# Mutating a nanobody against a Fusobacterium cupin

The target was a cupin from Fusobacterium, a member of a protein family built around a small β-barrel. The sequence used may be one domain of the full protein, and the site on it combined β-strands with neighbouring glycine-rich loops.

Target sequence: MVKNAEDLIEISRENAFGGLGSLYIVDYLSEKECKGKLNFLRRLRLEPGSSLGEHSHTSNFEIYFILKGEGLLIDDGIEKKVGVGDMIYTADGASHSLINQGVEDLEFLAFIIPE

Starting nanobody (VHH): QVQLVESGGGLVQAGGSLRLSCTASGRTVSSLNIAWFRQAPGKERDRVSAINRYTGYGWYHDSVKGRFTISRDNAKNTVYLQMNSLKPEDTAVYYCAAVVDGNNFDEEKMDYWGQGTQVTVSS

This is the structural model for those sequences.
Amino acid sequence: MVKNAEDLIEISRENAFGGLGSLYIVDYLSEKECKGKLNFLRRLRLEPGSSLGEHSHTSNFEIYFILKGEGLLIDDGIEKKVGVGDMIYTADGASHSLINQGVEDLEFLAFIIPE
Amino acid sequence: QVQLVESGGGLVQAGGSLRLSCTASGRTVSSLNIAWFRQAPGKERDRVSAINRYTGYGWYHDSVKGRFTISRDNAKNTVYLQMNSLKPEDTAVYYCAAVVDGNNFDEEKMDYWGQGTQVTVSS
């Protein structure tokens, strides 16, 4: 099965997790397709200056994989720069937030695995 | 410990302008994520604008976009809210609030609050 890029639907969420600005979201998989093994597989996009607010992962883990742009990750309280090809792993009660400090869109894959 | 003091409120006719100031003490304003909230009589307190300390990005609620501008003056340790083209529905008590650690601008996550300044817009 192939899902063509031109058929994907992008939606937005304002101030996701208490951040600022819009988070743009493409869901790649339906709930049925996730088969209880993932909560989701998403492509996410933050415009310049926008951010995902700080939130924690206690009963799951989340992976971000950076596809485009650069960002500032707050990784359990520690500031880290991230860019294309970087992978971010958050679990075991740790928190994260992600801020687009750049001048172009920050795009990344995100998926959550339940524990 | 951080203190926030708002000023610049008052009575203004519809279509007029006011500039609110939020002066911080105890920390530099550049180390704070700052938001402006407002509460009209009988209403919930709503966030109307915020400035991200990491980017200087100014966020605005849709009801004030194009009319309000948030800015930061590090030399005066002050965040401003320039309010233009004021409408009677902008009448509220305006609060400055800050979070020190974390990137979450929700009302319940704010660490420090000012006492508020009244803005009244007459028709």
């Amino acid at each position: 099965m192939v899902k063509n890029a031109e058929d994907l639907i992008e939606i937005s969420r304002e101030n996701a997790f208490g951040g600022l600005g819009s988070l743009y979201i493409v869901d790649y998989l339906s709930e049925k397709e996730c088969k209880g093994k993932l909560n989701f597989l998403r492509r996410l996009r933050l415009e310049p200056g926008s951010s995902l607010g700080e939130h924690s992962h206690t009963s799951n883990f989340e992976i971000y994989f950076i596809l485009k742009g650069e960002g500032l990750l707050i990784d359990d309280g520690i500031e880290k720069k991230v860019g294309v090809g970087d992978m971010i792993y958050t679990a075991d009660g740790a928190s994260h937030s992600l801020i687009n400090q750049g001048v172009e869109d920050l795009e990344f894959l995100a998926f959550i695995i339940p524990e | 410990q951080v203190q926030l003091v708002e000023s610049g409120g008052g009575l203004v006719q519809a279509g007029g302008s006011l500039r609110l100031s939020c002066t911080a003490s105890g920390r530099t304003v550049s180390s704070l994520n700052i938001a402006w909230f407002r509460q009209a009589p009988g209403k919930e307190r709503d966030r109307v604008s915020a400035i991200n300390r990491y980017t200087g990005y100014g966020w605005y609620h849709d009801s004030v976009k194009g009319r309000f501008t948030i800015s930061r003056d590090n030399a005066k340790n002050t965040v401003y809210l320039q309010m233009n083209s004021l409408k009677p529905e902008d009448t509220a008590v305006y609060y400055c609030a800050a979070v020190v650690d974390g990137n979450n601008f929700d009302e319940e996550k704010m660490d420090y609050w000012g006492q508020g300044t009244q803005v009244t817009v007459s028709s």

Residues are numbered sequentially along each chain, without an antibody numbering scheme. All structures and binding effects described here were predicted by computation, and none was measured in an experiment.

The starting nanobody used two of its binding loops, CDR2 and CDR3. In CDR2, Arg53 formed a salt bridge with target Glu79, and Tyr54 lay against target Leu72, Glu79 and Ile99. Binder Thr55 and Tyr57 met target Gly49, while binder Ala50, Tyr57 and Trp59 gathered around target Leu20. In CDR3, Asn103, Asn104 and Phe105 made hydrogen bonds to the target's backbone. Each variant was made from, and compared with, the best design so far, called the working design.

## 1. N103L

The CDR3 mutation N103L left computed binding about the same. Leucine gave up asparagine's hydrogen bond to the backbone of target Leu52, but kept the main-chain bond with target Glu54 and the packing against target Ile99. A main-chain bond needs no particular side chain, which may explain the tolerance. The starting sequence remained the working design.

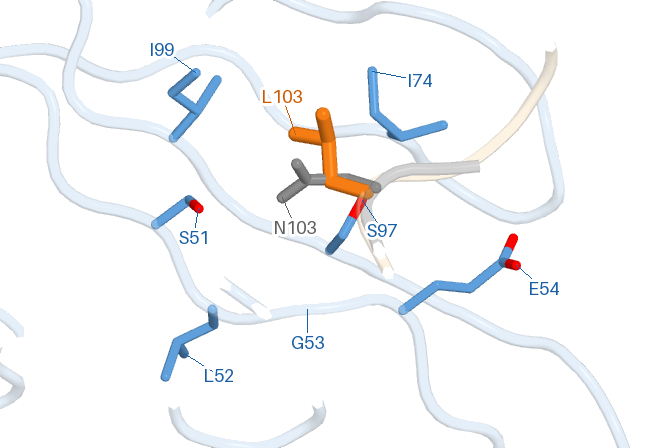
N103L near target Leu52, Glu54 and Ile99, with the old side chain in gray, the new one in orange and target residues in blue. Dashes in these pictures mark polar contacts in a single prediction; the text goes by what most predictions agree on, which may be fewer bonds.

## 2. R53L, T55L and N103S

With R53L and T55L in CDR2 and N103S in CDR3, computed binding went down sharply. The original residues had supplied the salt bridge to target Glu79, packing against target Gly49 and Gln101, and hydrogen bonds to target Leu52 and Glu54. The variant could not be placed reliably on the target, so its contacts were unknown, and no single mutation could be blamed.

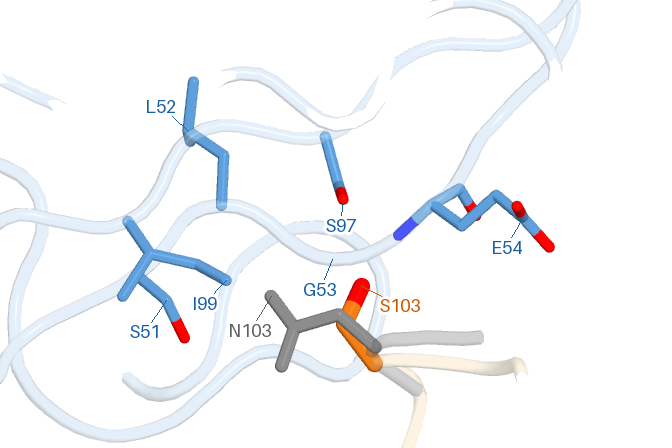
N103S near target Leu52, Glu54 and Ile99, with the variant laid onto the earlier design's pose.

## 3. G56P, D101S and N103V

Combining G56P in CDR2 with D101S and N103V in CDR3 made computed binding go up. Binder Pro56, like the glycine before it, had no lasting target contact, while Ser101 grazed target Glu54. Binder Val103 lost the bond to target Leu52 but kept the Glu54 backbone bond and Ile99 packing. Elsewhere, binder Tyr57 traded target Leu20 for Pro48.

Proline may have stiffened CDR2, and removing aspartate may have eased repulsion from target Glu54, but neither effect was isolated. All three mutations entered the working design.

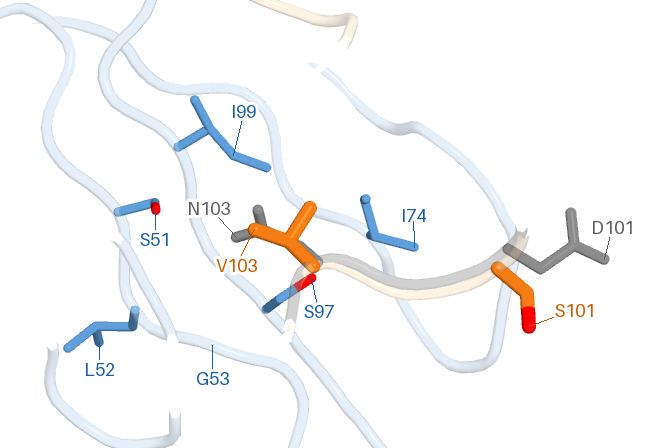
N103V and D101S, shown with target Ser51, Leu52, Ser97 and Ile99.

## 4. Y57H, N104R and F105Y

The mutations Y57H, N104R and F105Y sent computed binding far down. In the working design, Tyr57 rested on target Pro48 and Gly49, Asn104 hydrogen-bonded to the backbone of target Phe17 and Glu54, and Phe105 lay against target Leu20. No dependable pose emerged for the variant. Arginine may have been too long to reproduce asparagine's bonds, although either ring change could also have contributed.

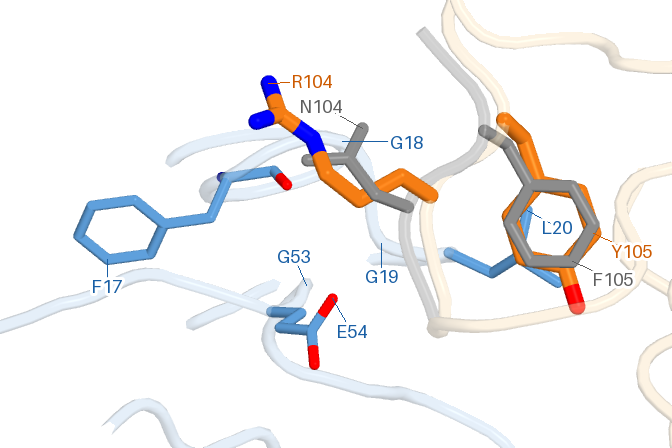
N104R and F105Y, shown with target Phe17, Gly18, Leu20 and Glu54.

## 5. R53K, S101G and V103D

After R53K, S101G and V103D, computed binding held steady, and the variant was not kept. Binder Lys53 did not maintain the salt bridge to target Glu79, and Gly101 lost the light touch on target Glu54. Binder Asp103 retained valine's contacts and added a hydrogen bond to target Ser51. Either the salt bridge contributed little, or new bonds, including one from binder Arg47 to target Asn15, offset its loss.

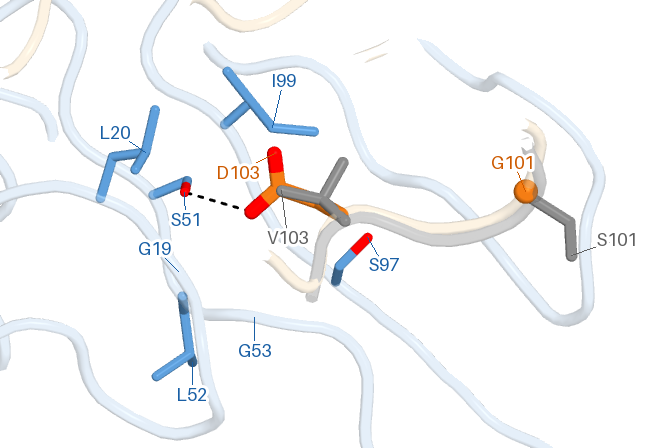
V103D and S101G, shown with target Ser51, Leu52 and Ile99.

## 6. Y54T, V103L and N104D

Together, Y54T, V103L and N104D drove computed binding steeply down, leaving no trustworthy model of the complex. Binder Tyr54 had covered target Leu72, Ile74 and Ile99 while hydrogen-bonding to target Glu79. Threonine was probably too short to span that hydrophobic patch. Aspartate at binder position 104 also lacked asparagine's side-chain hydrogen-bond donor, offering another possible cause.

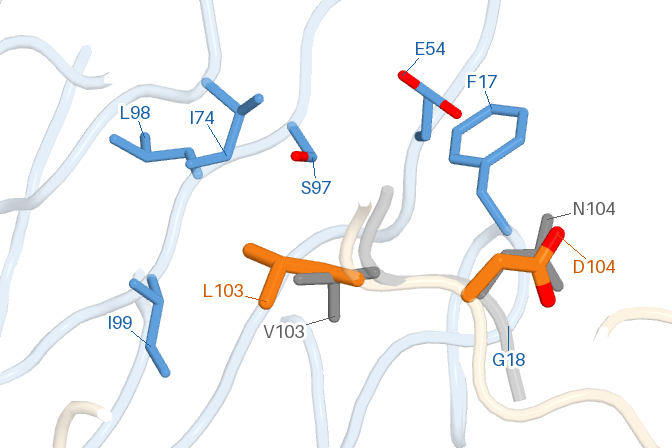
V103L and N104D, shown with target Phe17, Gly18, Glu54 and Ile99.

## 7. F105D

F105D alone, in CDR3, brought computed binding down by a large margin. Binder Phe105 had shared a main-chain hydrogen bond with target Gly18 and set its ring against target Leu20. The variant's position on the target was uncertain, but a small, charged carboxylate was plausibly a poor substitute for a nonpolar ring beside leucine.

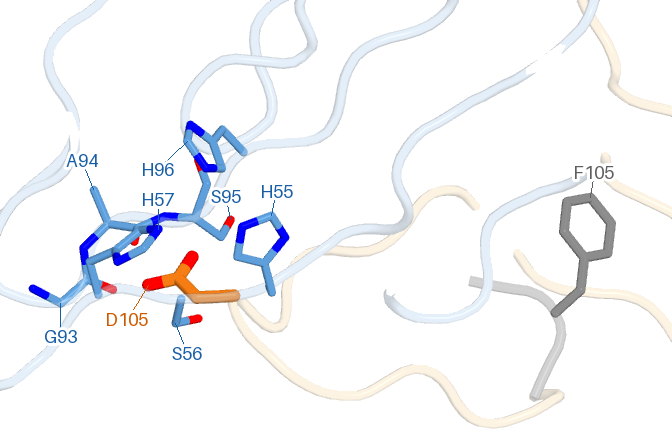
F105D with the variant laid onto the earlier design's pose, showing target His55, His57 and His96.

## 8. Y57S, W59T and N104L

When Y57S, W59T and N104L were combined, computed binding went down heavily, and no reliable pose was found. The CDR2 mutations removed the rings that had met target Pro48 and Gly49 (binder Tyr57) and target Asn15 and Leu20 (binder Trp59). Leucine at binder position 104 had no polar side-chain group to offer the target's backbone. Lost packing, lost hydrogen bonding or both could have been responsible.

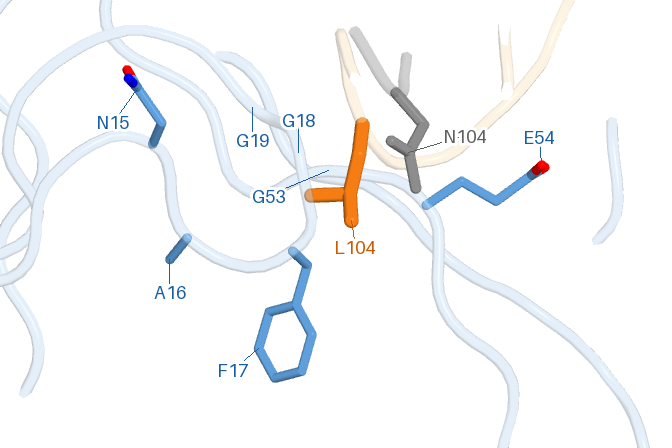
N104L near target Phe17, Gly18 and Glu54, with the variant superimposed on the earlier design's pose.

## 9. Y54A, S101T and N104R

The variant carrying Y54A, S101T and N104R saw computed binding go far down, and its placement was unresolved. Alanine removed the binder ring that had covered target Leu72, Ile74 and Ile99, while arginine replaced the compact amide bonded to the backbone of target Phe17. As in variant 6, binder positions 54 and 104 changed together, so their effects could not be separated.

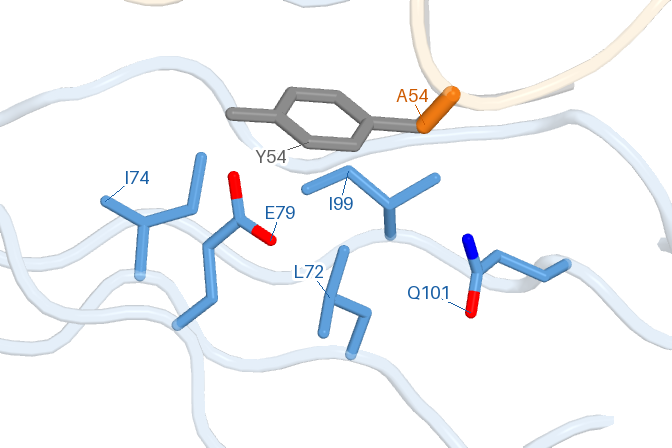
Y54A near target Leu72, Ile74, Glu79 and Ile99, with the variant overlaid on the earlier design's pose.

## 10. Y57Q

Y57Q, in CDR2, made little difference to computed binding. Tyrosine had packed against target Pro48 and Gly49, whereas glutamine only brushed them. An aromatic ring therefore seemed dispensable at this position, at least when replaced by a fairly long polar side chain. The working design kept Tyr57.

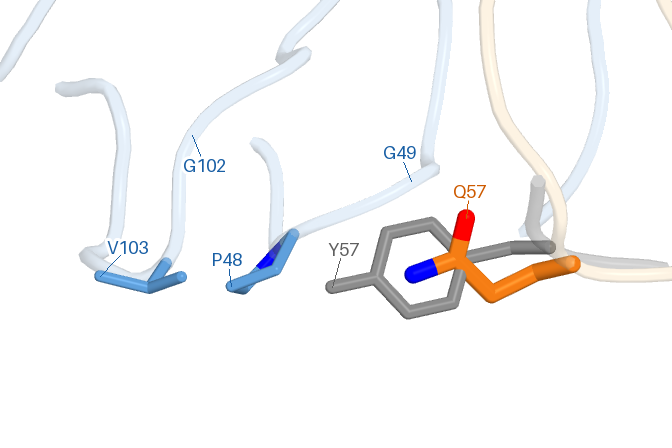
Y57Q beside target Pro48, Gly49, Gly102 and Val103.

## 11. Y57L, F105L and D106E

With Y57L, F105L and D106E, computed binding went down. Both leucines preserved the contacts of the rings they replaced, and binder Glu106 sat more fully against target Gly18 than aspartate had. Binder Asn104 lost its bond to the backbone of target Glu54, but that had also happened without a net cost in variant 5. The contacts did not clearly explain the decline.

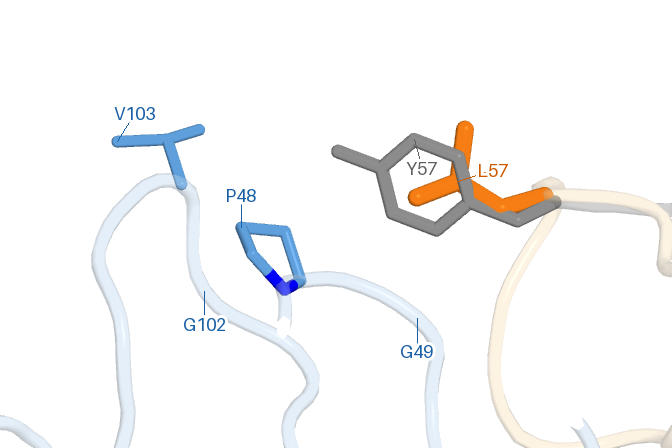
Y57L beside target Pro48, Gly49, Gly102 and Val103.

## 12. V103D

On its own, V103D left computed binding essentially level, so valine stayed. Aspartate again added a hydrogen bond to target Ser51 while keeping the contacts with target Glu54 and Ile99. The new bond may have balanced the cost of bringing a charge into the interface. Since variant 5 fared similarly, its additional mutations, R53K and S101G, appeared to have had little combined effect.

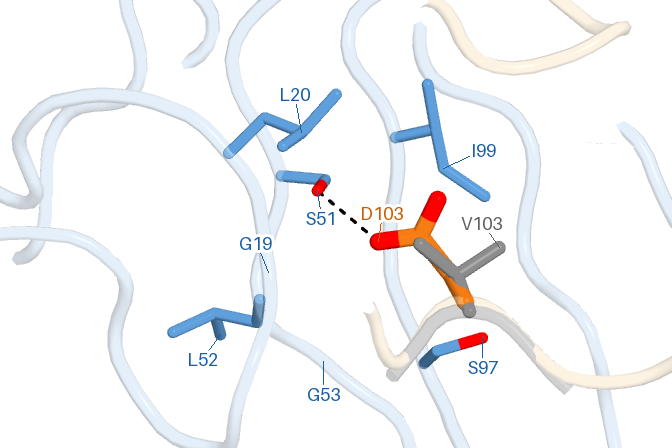
V103D among target Ser51, Leu52, Ser97 and Ile99.

## 13. G102I

The CDR3 mutation G102I made computed binding go up. Binder Gly102 had only skimmed target Glu54, whereas isoleucine packed against it. Binder Val103 also gained contact with target Ser97, and binder Tyr57 formed a hydrogen bond to the backbone of the target's own Gly102, although binder Asn104 lost its bond to target Glu54.

Glutamate has nonpolar methylene groups below its charged tip, which may have given isoleucine a suitable surface. Replacing flexible glycine may also have steadied the loop. G102I joined the working design.

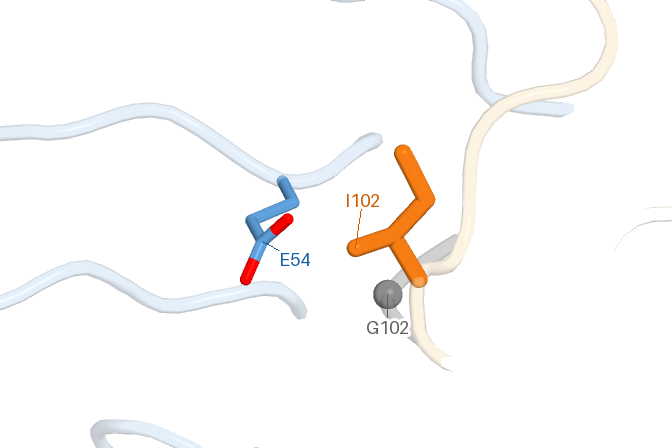
G102I next to target Glu54.

## 14. N52D, T55A and Y57F

Changing CDR2 with N52D, T55A and Y57F pushed computed binding sharply down. Binder Asp52 kept asparagine's marginal contacts with target Leu20, Ser51 and Ile99, but put a charge in that partly hydrophobic setting. Binder Ala55 no longer reached target Gly49, and Phe57, lacking a hydroxyl, lay against target Gly102 without a hydrogen bond. Binder Trp59 also lost its hold on target Asn15. The new charge was a plausible cause, but was not tested alone.

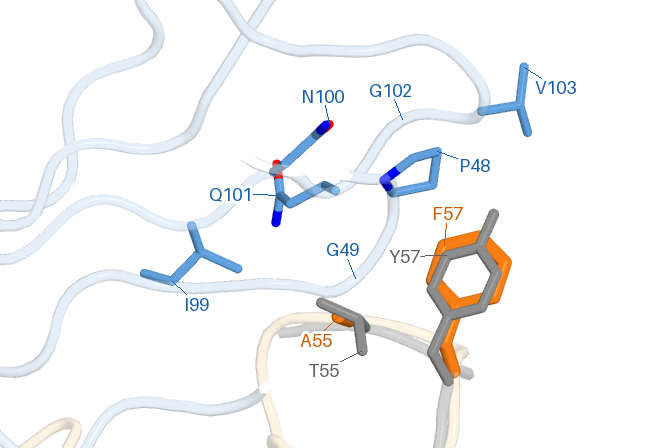
Y57F and T55A, shown with target Pro48, Gly49, Ile99 and Gly102.

## 15. K109R

K109R, in CDR3, left computed binding roughly unchanged and was not carried forward. Lysine had made no persistent contact with the target, and arginine just reached target Glu54. Keeping the same charge while adding so faint a contact was consistent with a neutral result.

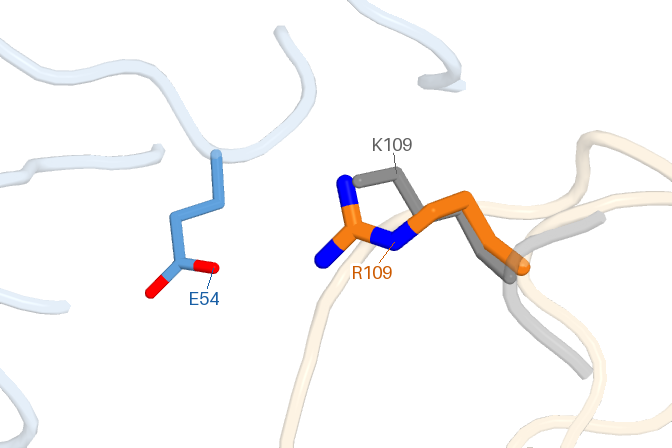
K109R, shown with target Glu54.

## 16. I34M

Following I34M in CDR1, computed binding stayed about where it was. Neither isoleucine nor methionine engaged the target consistently, so this exchange of hydrophobic side chains probably had little bearing on the interface. The working design retained Ile34.

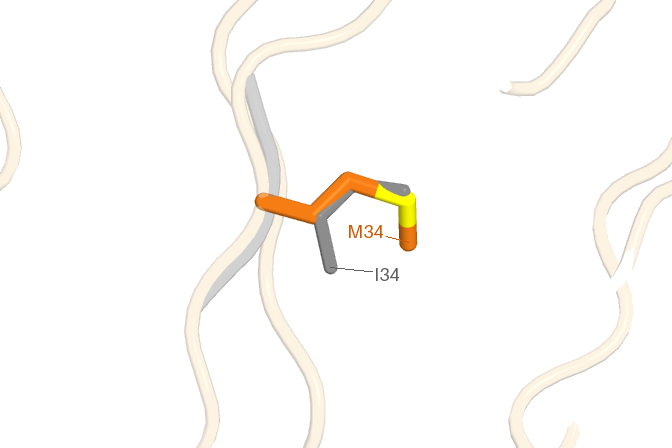
I34M, with no target residue close enough to be drawn.

## 17. Y57L, W59Y and V103N

Y57L, W59Y and V103N took computed binding a long way down. Binder Leu57 still met target Pro48 and Gly49 but lost the bond to target Gly102. Binder Tyr59 contacted target Leu20 and Gly21, giving up tryptophan's packing and hydrogen bond with target Asn15. Binder Asn103 gained bonds to target Ser51 and Leu52 while losing contact with target Ser97.

The added hydrogen bonds were evidently not enough. As in variant 14, the drop accompanied separation of binder position 59 from target Asn15, suggesting, without proving, that this contact mattered.

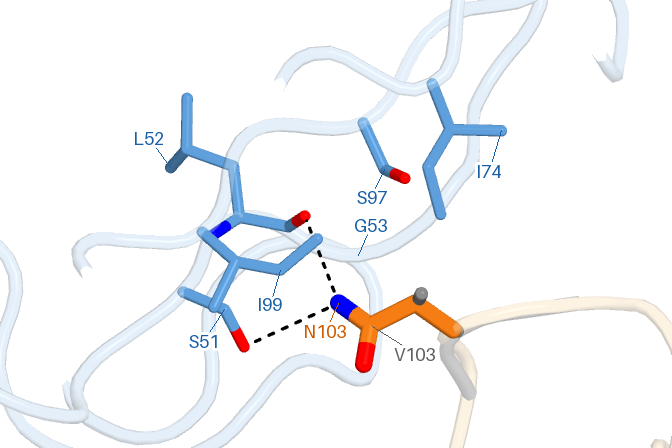
V103N among target Ser51, Leu52, Ser97 and Ile99.

## 18. D106R

D106R reversed a charge in CDR3 with no appreciable change in computed binding. Aspartate had lightly touched target Gly18, while the longer arginine lay against both target Phe17 and Gly18. The position appeared to accept either charge, and the mutation was not adopted.

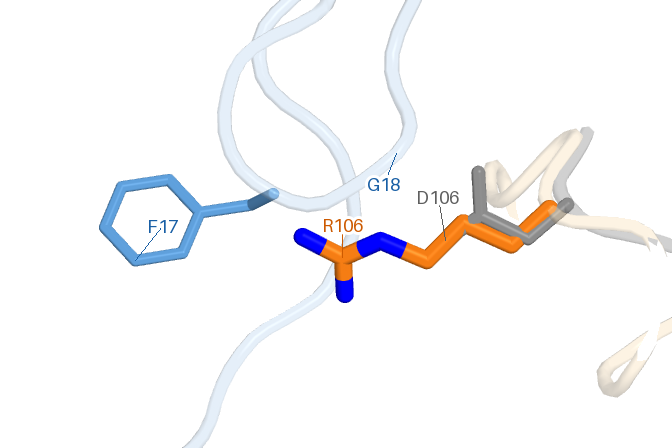
D106R beside target Phe17 and Gly18.

## 19. F105Y

With the single mutation F105Y, computed binding went down markedly. Tyrosine preserved the main-chain bond with target Gly18 and the packing on target Leu20, although binder Tyr54 lost its hydrogen bond to target Glu79. The local contacts did not explain so large a drop. Taken with F105D, the result suggested that a polar group was poorly accommodated here, perhaps because it had to shed water without finding a partner. Phe105 stayed.

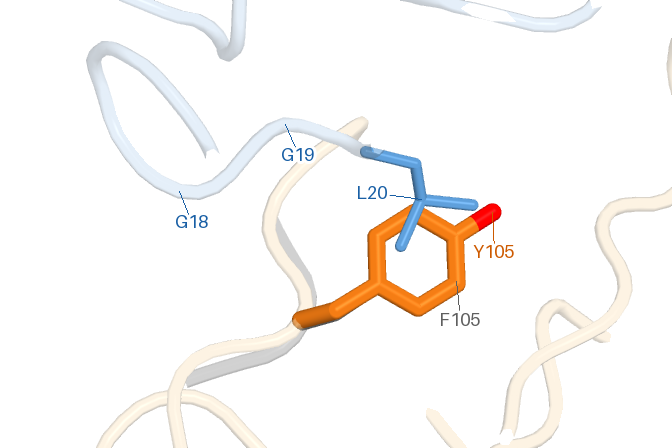
F105Y beside target Gly18, Gly19 and Leu20.

## The final design and what the target wants

The best design overall was variant 13, carrying G56P, D101S, G102I and N103V. Its computed binding was far above that of the starting nanobody, and its interface was predicted with moderate confidence.

Final sequence: QVQLVESGGGLVQAGGSLRLSCTASGRTVSSLNIAWFRQAPGKERDRVSAINRYTPYGWYHDSVKGRFTISRDNAKNTVYLQMNSLKPEDTAVYYCAAVVSIVNFDEEKMDYWGQGTQVTVSS

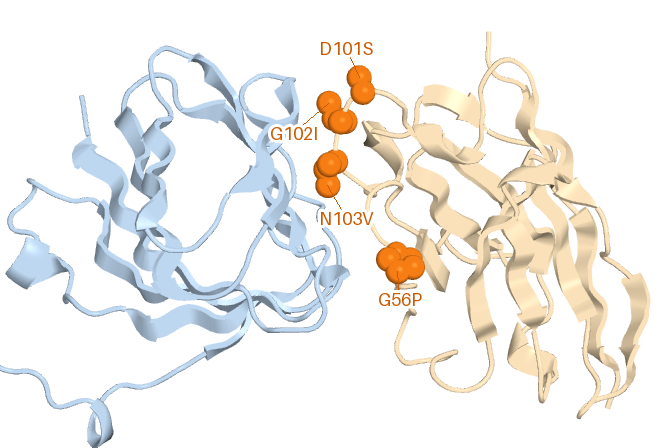
The whole final complex, with the target in pale blue, the binder in pale orange and the side chains that differ from the start as orange spheres.

In CDR3, the predictions favored a loop that bonded through its main chain to target Gly18 and Glu54, supported by nonpolar packing. The clearest evidence was for binder Phe105 against target Leu20, and for isoleucine over glycine at binder position 102, against target Glu54. Binder position 103 accepted both polar and nonpolar side chains. Binder Asn104 seemed worth preserving for its bond to the backbone of target Phe17, although it was only ever replaced alongside other residues.

In CDR2, the favored designs kept Tyr54 over target Leu72, Ile74 and Ile99, and Trp59 against target Asn15 and Leu20. Support for these large aromatic side chains, as for binder Pro56 and for Ser101 in CDR3, came only from combined mutations. Binder positions 34, 57, 106 and 109 each tolerated the substitution tried there alone.

Above all, the predictions argued against a charge or a hydroxyl at binder position 105. With less certainty, they also disfavored shrinking binder Tyr54 or Trp59, replacing Asn104, or placing a negative charge at binder position 52.